# Antibody mutations at the surface of a bacterial carrier domain

The target is a bacterial carrier domain-containing protein, and the sequence used here may be just one domain of it. The antibody Fv sits against an aspartate-rich stretch of loop and helix, along with the helices beside it.

Target sequence: MKTAEALHQAVASALRGIAPEADIDSIDPAASLREQLDLDSFDFLNVLITLQETVGVDIPEADYGRVDSLNALVAYLMAA

Starting Fv: VH: QITLKESGPTLVKPTQTLTLTCTVSGFSVSDRTLHWIRQPPGKALEWLGVILRKGTTNYNAAFMSRLTITKDNSKNQVVLTMNNMDPVDTATYYCARLNTWVNSADYWGQGTLVTVSS VL: DIQMTQSPSSLSASVGDRVTITCKASQDVAPVLAWYQQKPGKAPKLLIYDATNRATGVPDRFSGSGYGTDFTFTISSLQPEDIATYFCQQRFSPEATFGQGTKLEIK

Folding the sequences together gives this model.
Amino acid sequence: MKTAEALHQAVASALRGIAPEADIDSIDPAASLREQLDLDSFDFLNVLITLQETVGVDIPEADYGRVDSLNALVAYLMAA
Amino acid sequence: QITLKESGPTLVKPTQTLTLTCTVSGFSVSDRTLHWIRQPPGKALEWLGVILRKGTTNYNAAFMSRLTITKDNSKNQVVLTMNNMDPVDTATYYCARLNTWVNSADYWGQGTLVTVSS
Amino acid sequence: DIQMTQSPSSLSASVGDRVTITCKASQDVAPVLAWYQQKPGKAPKLLIYDATNRATGVPDRFSGSGYGTDFTFTISSLQPEDIATYFCQQRFSPEATFGQGTKLEIK
């Protein structure tokens, strides 16, 4: 069952795996993940790929611009 | 123990600039997102803006032309500056800390009432 | 700007009553909806986050439900110390917005 809590944990795990030096406990969930964590496009893509695998949800390239905050990403994963 | 405390003038004349300081202890302002929120007497809370740990700011569009939020990491403070005060800006002003995983303000200051009148 | 419409604006109930307050968002805020309690002269206190989760130390009689645009806050058995104003807040968007509040009184 998908819950917001479970998806928060999945996203945190993916971010820690891709950007292990990032302080994800201090980010603003409404603000840009890429800007707050200094993620380049390659790192962000890998976060999304990891989430598609671990959560079992497709994120088409057309939607990458719509999931650039923790809030938007969790909402996207919840709705799929 | 985490505390936030708002300080500054309690009376401001119309057209003057308000400067409020939020002094925090129990955490570093360099590590957290801080909000400013106000509440006019008897009315709803209004979010004014936020400053992220790295200093990026985001402001309520209704106030952005006269609002500035800054940090002083060495003093562990966040500062609100609001220009051109008007009597409708009379409110209690709060600073608050964002908790990422709670996705809400988990600690608030006690607030400071600012009255704008001649 | 996401508008939060809260109802009722005021409410009077007896000790032991079940109290229900609703909050409607003008657009989808997923679960990013909080409920606060504010007693006179005090700062707001977070009760519920992400629509359904009680904050630390919040009694079991407080609960929340909903997802998307329609949210409900419930006090299962009203206590005398629950006199306060209650309001919802969305923070899905960077610009947080608050409901107008519900003033709860005990008759």

Numbering runs sequentially along each chain rather than following an antibody scheme. Antibody residues carry a VH or VL label, and unlabelled residues belong to the target. All structures and outcomes here come from computational prediction and assessment of the interface, not from measurement. Each design is built on and compared with the baseline, the best design up to that point.

## VH W101→L

VH W101, in CDR-H3, lies against H8, A12, I24, D25 and L70 and hydrogen-bonds to D25. With leucine in its place, the Fv is predicted to bind worse. Leucine only grazes D25, probably because it is too small to span this patch and has no side-chain donor.

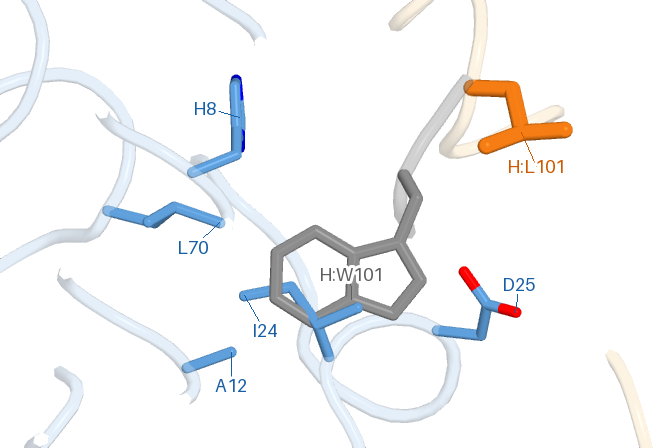
VH W101→L beside H8, A12, I24, D25 and L70, with the old side chain in gray, the new one in orange and target residues in blue. The close-ups each come from a single predicted structure, whose polar contacts are dashed; the description keeps to bonds found in a majority of the models.

## VH T100→S

VH T100 hydrogen-bonds to the backbone of D25 and I27 and touches I27 and P29. Predicted binding is weaker with serine, which keeps only the bond to D25. Threonine's methyl group likely supplies packing and also helps orient the hydroxyl.

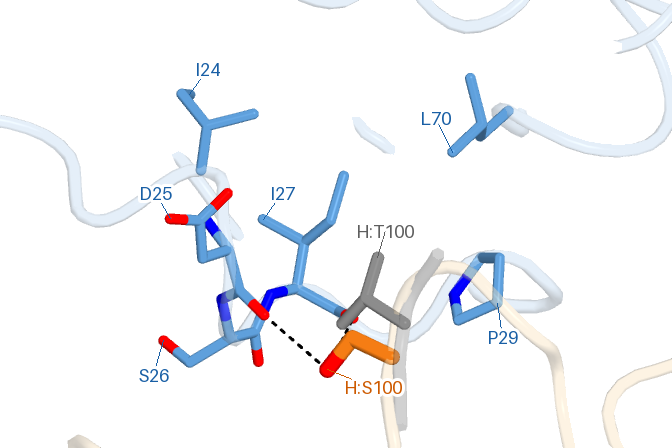
VH T100→S, shown with D25, I27, P29 and their neighbours.

## VL S93→T

VL S93, in CDR-L3, has only a glancing contact with A30. Threonine here is predicted to stabilize the complex, and this design becomes the baseline. The new residue is just as marginal at A30, so local contacts do not explain the gain. Elsewhere, the VH D31 backbone gains a hydrogen bond to S26, and VH R53 trades its bond to S26 for one to the Q36 backbone.

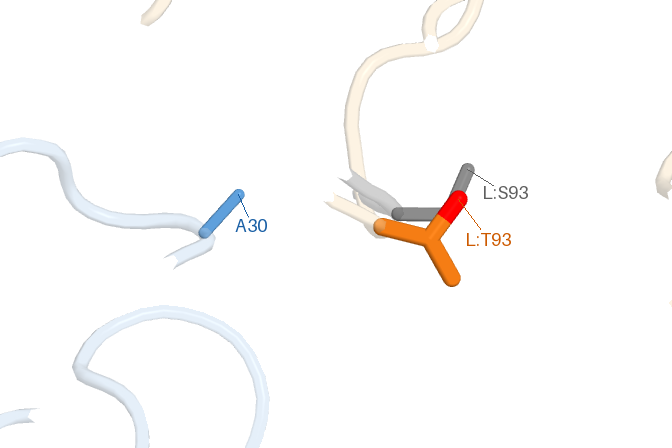
VL S93→T next to A30.

## VL R91→L

VL R91 forms a salt bridge with D28, rests against A30 and bonds to N71 through its backbone. The modelled interaction gets much weaker with leucine. Only the backbone bond survives, which suggests that leaving the D28 carboxylate without this polar partner is costly.

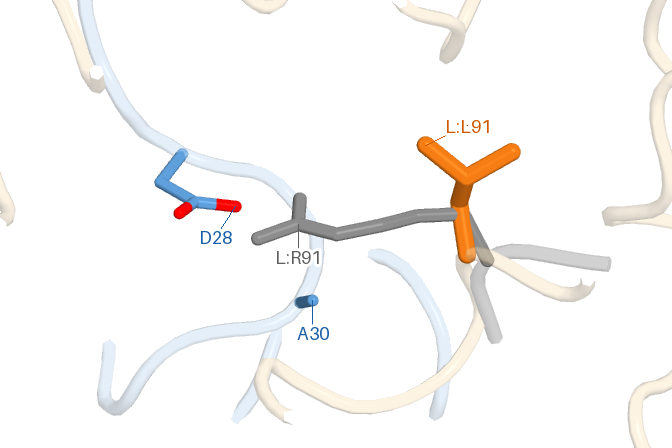
VL R91→L with D28 and A30.

## VL P94→G

The ring of VL P94 sits against A30. The glycine design is predicted to bind far worse. It gains a backbone-to-backbone hydrogen bond with A30, but this apparently cannot replace the ring's packing or the rigidity that proline gives a loop.

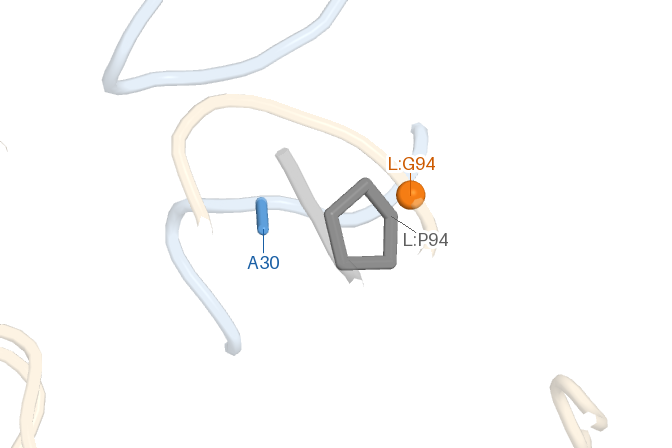
VL P94→G beside A30.

## VH N103→L

VH N103 touches P29 and hydrogen-bonds to N71. Changing it to leucine is predicted to destabilize the complex. Leucine finds no lasting contact, and VH T100 loses its bond to the D25 backbone. The amide may help hold CDR-H3 in place as well as engage N71.

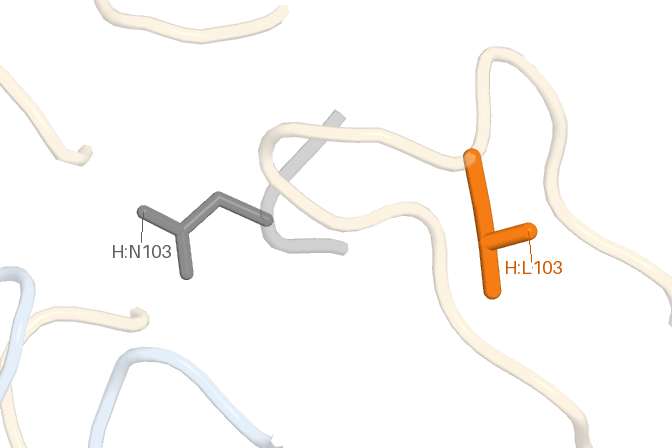
VH N103→L, with the old binder overlaid on the new pose and no target residue near enough to draw.

## VH N103→T

Threonine offers a shorter polar replacement for the same asparagine at P29 and N71. Predicted binding is again weaker. The P29 contact stays, but the N71 bond goes, as do the bonds from VH T100 to the target backbone. Polarity alone seems insufficient without asparagine's reach and geometry.

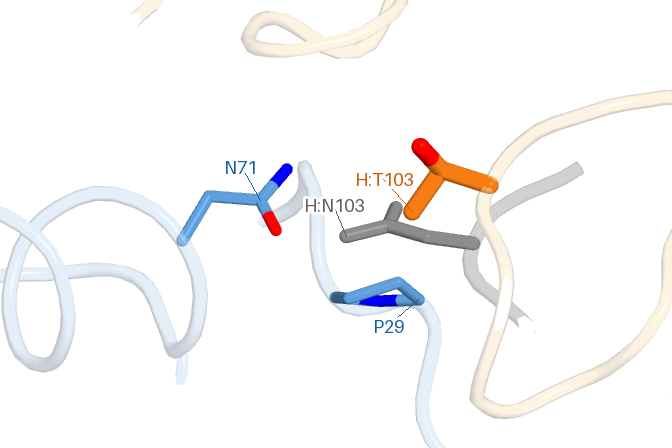
VH N103→T with P29 and N71.

## VH K54→I / VH L98→F

VH K54 makes a salt bridge with D38 and bonds to the Q36 backbone, while VH L98 lies against D28. With both mutations, the modelled interaction gets weaker. The pose shifts, leaving isoleucine against S26 and phenylalanine without a consistent partner. The lost charge pair, the added bulk or both could be responsible.

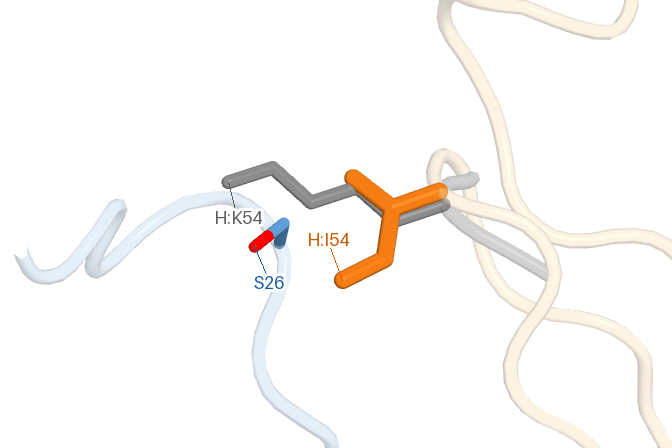
VH K54→I near S26, with the old binder overlaid on the new pose.

## VL F92→S

VL F92 covers N71, A72 and A75, and its backbone hydrogen-bonds to N71. Serine is predicted to destabilize the complex greatly. It merely brushes N71, and new contacts from VL P31 to A4 and M78 do not compensate. This helix face probably needs a larger nonpolar partner.

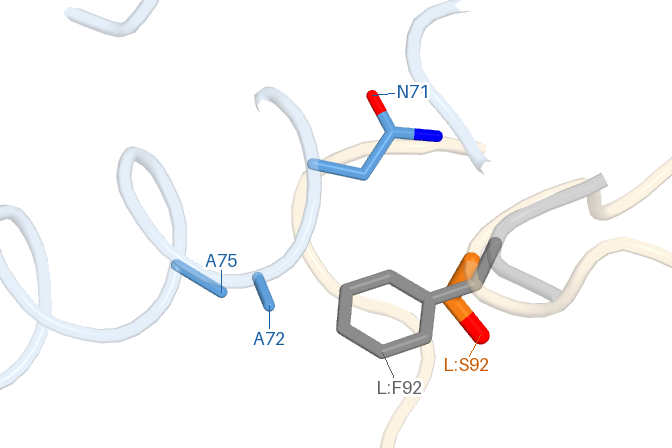
VL F92→S against N71, A72 and A75.

## VH T33→V / VL F92→V

Valines replace VH T33, which touches D28, and VL F92, which covers N71, A72 and A75. The pair is predicted to bind worse. VH V33 contacts I27 and D28, whereas VL V92 only skims A30 and N71. Losing the aromatic ring is a plausible cause, though the mutations are not separated.

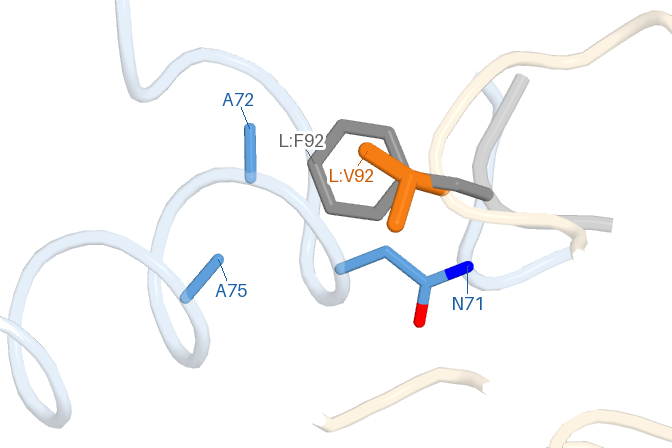
VL F92→V with N71, A72 and A75.

## VH R32→S

In the baseline, VH R32 of CDR-H1 hydrogen-bonds to S26. Predicted binding is much weaker with serine. It hardly reaches S26, and VH R53 also stops resting on that residue. Arginine's length, and perhaps its positive charge near an acidic surface, may account for the difference.

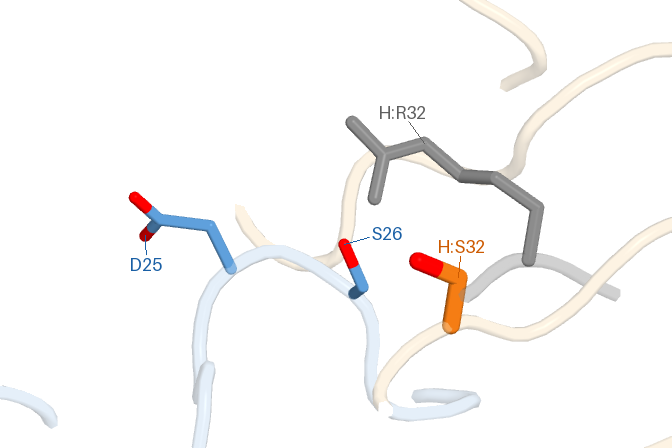
VH R32→S beside D25 and S26.

## VH R53→N

VH R53 leans on S26 and bonds to the Q36 backbone. Asparagine leaves predicted binding about the same and is not carried forward. It still touches S26 and now hydrogen-bonds to it, so one polar contact may be standing in for another.

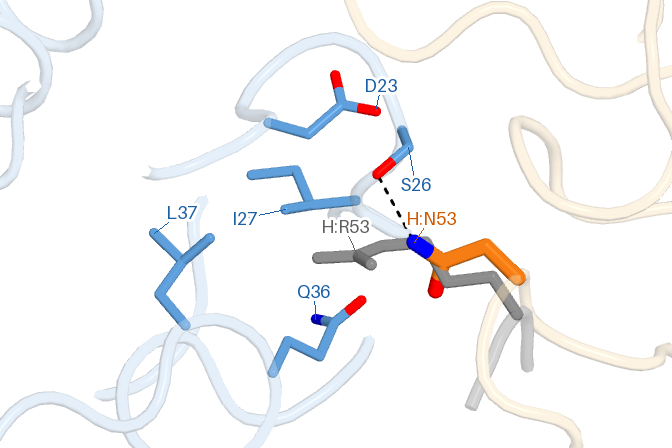
VH R53→N among D23, S26, I27, Q36 and L37.

## VL F92→W

This mutation enlarges the aromatic ring that lies over N71, A72 and A75. The design is predicted to bind far worse. Tryptophan keeps the same partners and the backbone bond, so its contacts do not explain the result. VH T33 loses touch with D28, which could mean that the extra bulk disturbs the fit elsewhere.

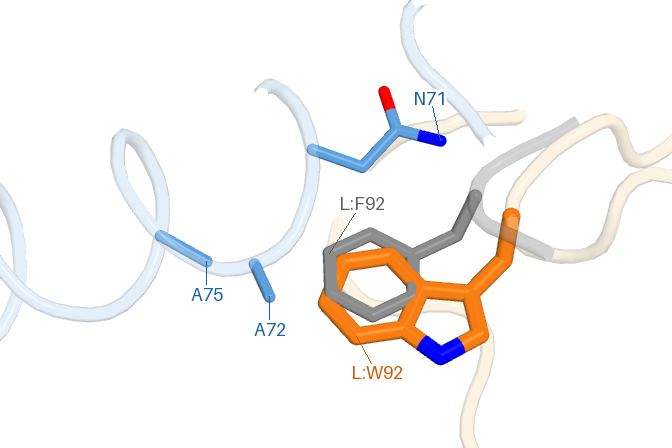
VL F92→W over N71, A72 and A75.

## VH W101→Y / VL F92→Q

In the baseline, VH W101 spans H8, A12, D25 and L70, and VL F92 covers N71, A72 and A75. Replacing both makes the modelled interaction much weaker. Tyrosine touches only D25, without a hydrogen bond, and glutamine engages only N71. Both positions lose nonpolar coverage, a likely cause, but their shares of the effect are unknown.

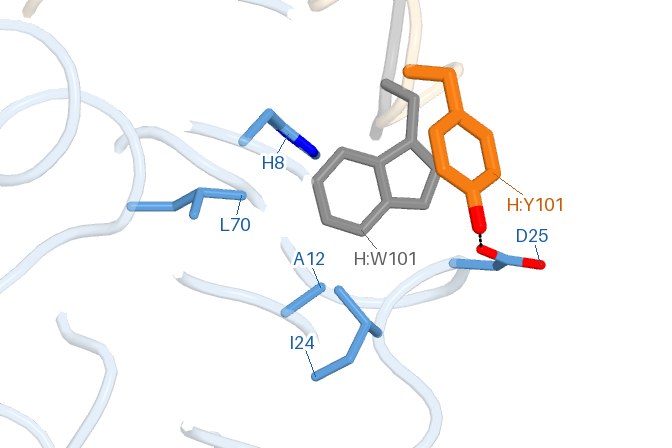
VH W101→Y with H8, A12, I24, D25 and L70.

## VL V32→Y

VL V32, in CDR-L1, rests against N71. Predicted binding is essentially unchanged with tyrosine, so the baseline keeps valine. Tyrosine adds a hydrogen bond to the N71 backbone while VL F92 loses contact with A75, and these changes may offset each other.

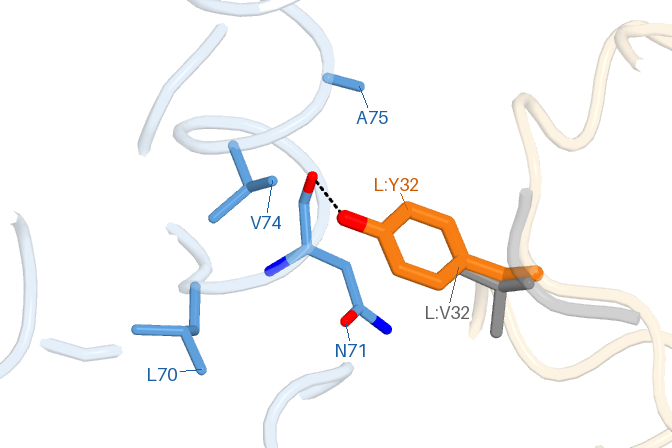
VL V32→Y near L70, N71, V74 and A75.

## VH D31→R / VL R91→H

VH D31 bonds to S26 through its backbone, and VL R91 pairs with D28 while contacting A30 and N71. Together, these mutations are predicted to stabilize the complex, and both enter the baseline.

VH R31 forms a salt bridge with D23, and VH R53 regains its bond to S26. VL H91 hydrogen-bonds to D28 and keeps the A30 and N71 contacts. The charge reversal plausibly suits the acidic surface, while histidine, unlike leucine, still gives D28 a polar partner. Neither mutation is tested alone, so the credit belongs to the pair.

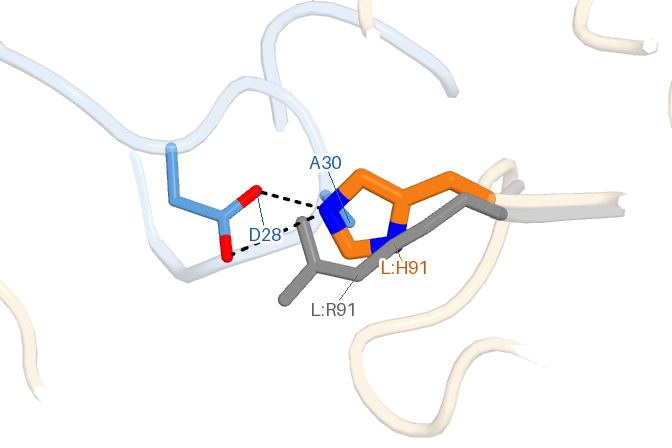
VL R91→H with D28 and A30.

## VH L52→E / VL H91→Y

VH L52 lies against D28 and Q36, and VL H91 hydrogen-bonds to D28. With glutamate and tyrosine in their places, predicted binding is far weaker. Tyrosine retains histidine's contacts and also presses against D28, while glutamate touches A31 and sits close to E35. Repulsion between the carboxylates is a reasonable explanation, although crowding by tyrosine cannot be excluded.

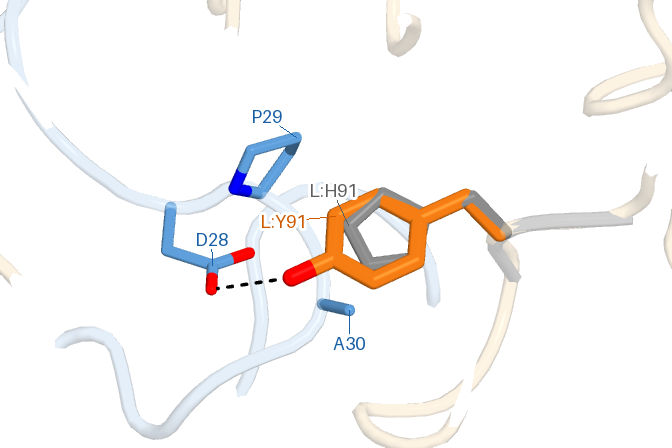
VL H91→Y beside D28, P29 and A30.

## VL P31→Y

VL P31, in CDR-L1, only just reaches A4. The tyrosine design is predicted to bind better and becomes the baseline. The new ring settles against A4, V74, A75 and M78, and the residue hydrogen-bonds to H8. Covering this mostly nonpolar patch seems to outweigh the contact that VL F92 loses with A75.

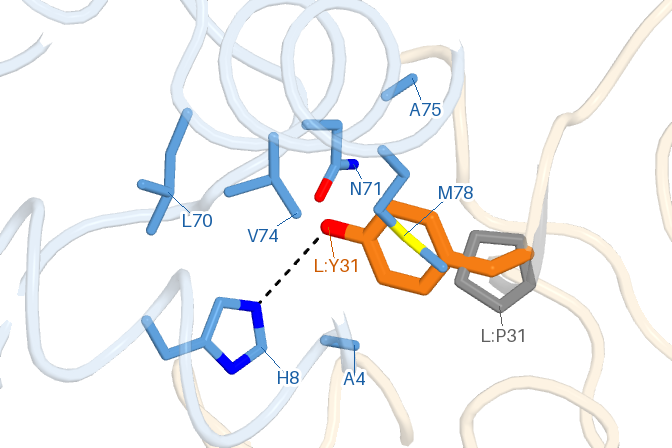
VL P31→Y with A4, H8, V74, A75, M78 and nearby residues.

## VH D31→R / VL P31→Y / VL R91→H / VL S93→T

The best design overall carries these four mutations. It is predicted to bind far better than the starting Fv, and its interface is modelled with confidence.

Final Fv: VH: QITLKESGPTLVKPTQTLTLTCTVSGFSVSRRTLHWIRQPPGKALEWLGVILRKGTTNYNAAFMSRLTITKDNSKNQVVLTMNNMDPVDTATYYCARLNTWVNSADYWGQGTLVTVSS VL: DIQMTQSPSSLSASVGDRVTITCKASQDVAYVLAWYQQKPGKAPKLLIYDATNRATGVPDRFSGSGYGTDFTFTISSLQPEDIATYFCQQHFTPEATFGQGTKLEIK

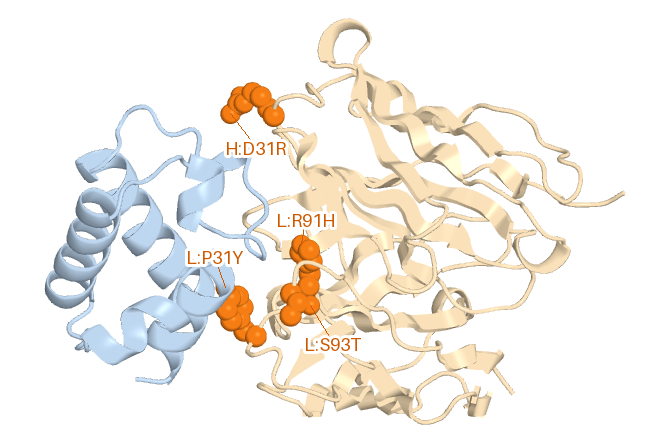
The whole final complex, with the target in pale blue, the Fv in pale orange and side chains that differ from the start as orange spheres.

## What this target wants from a binder

Along the acidic stretch, the predictions favor positive charges and hydrogen-bond donors: VH R31 at D23, VH R32 near D25 and S26, and VH K54 at D38. Of these, only VH R32 is tested by a single mutation. D28 appears to need a polar partner at VL position 91, such as arginine or histidine. VH position 53 is more tolerant, accepting arginine or asparagine.

In CDR-H3, the favored side chains are specific in shape. VH W101 spans the patch around H8, A12 and L70, VH T100 holds the target backbone, and VH N103 reaches N71. On the light chain, the models prefer tyrosine at VL position 31 over A4, V74, A75 and M78, phenylalanine at VL position 92 against N71 and A72, and proline at VL position 94 against A30. Threonine is preferred to serine at VL position 93, for reasons that remain unclear.

The predictions argue against shrinking VH R32, VH T100 or VH W101, replacing VL F92 with either a small residue or tryptophan, and putting glycine at VL P94. More tentatively, they disfavor an acidic side chain near E35. An added hydrogen bond does not by itself improve predicted binding, and the clearest gain from a single side chain's own contacts comes from covering an underused nonpolar patch while preserving the polar network.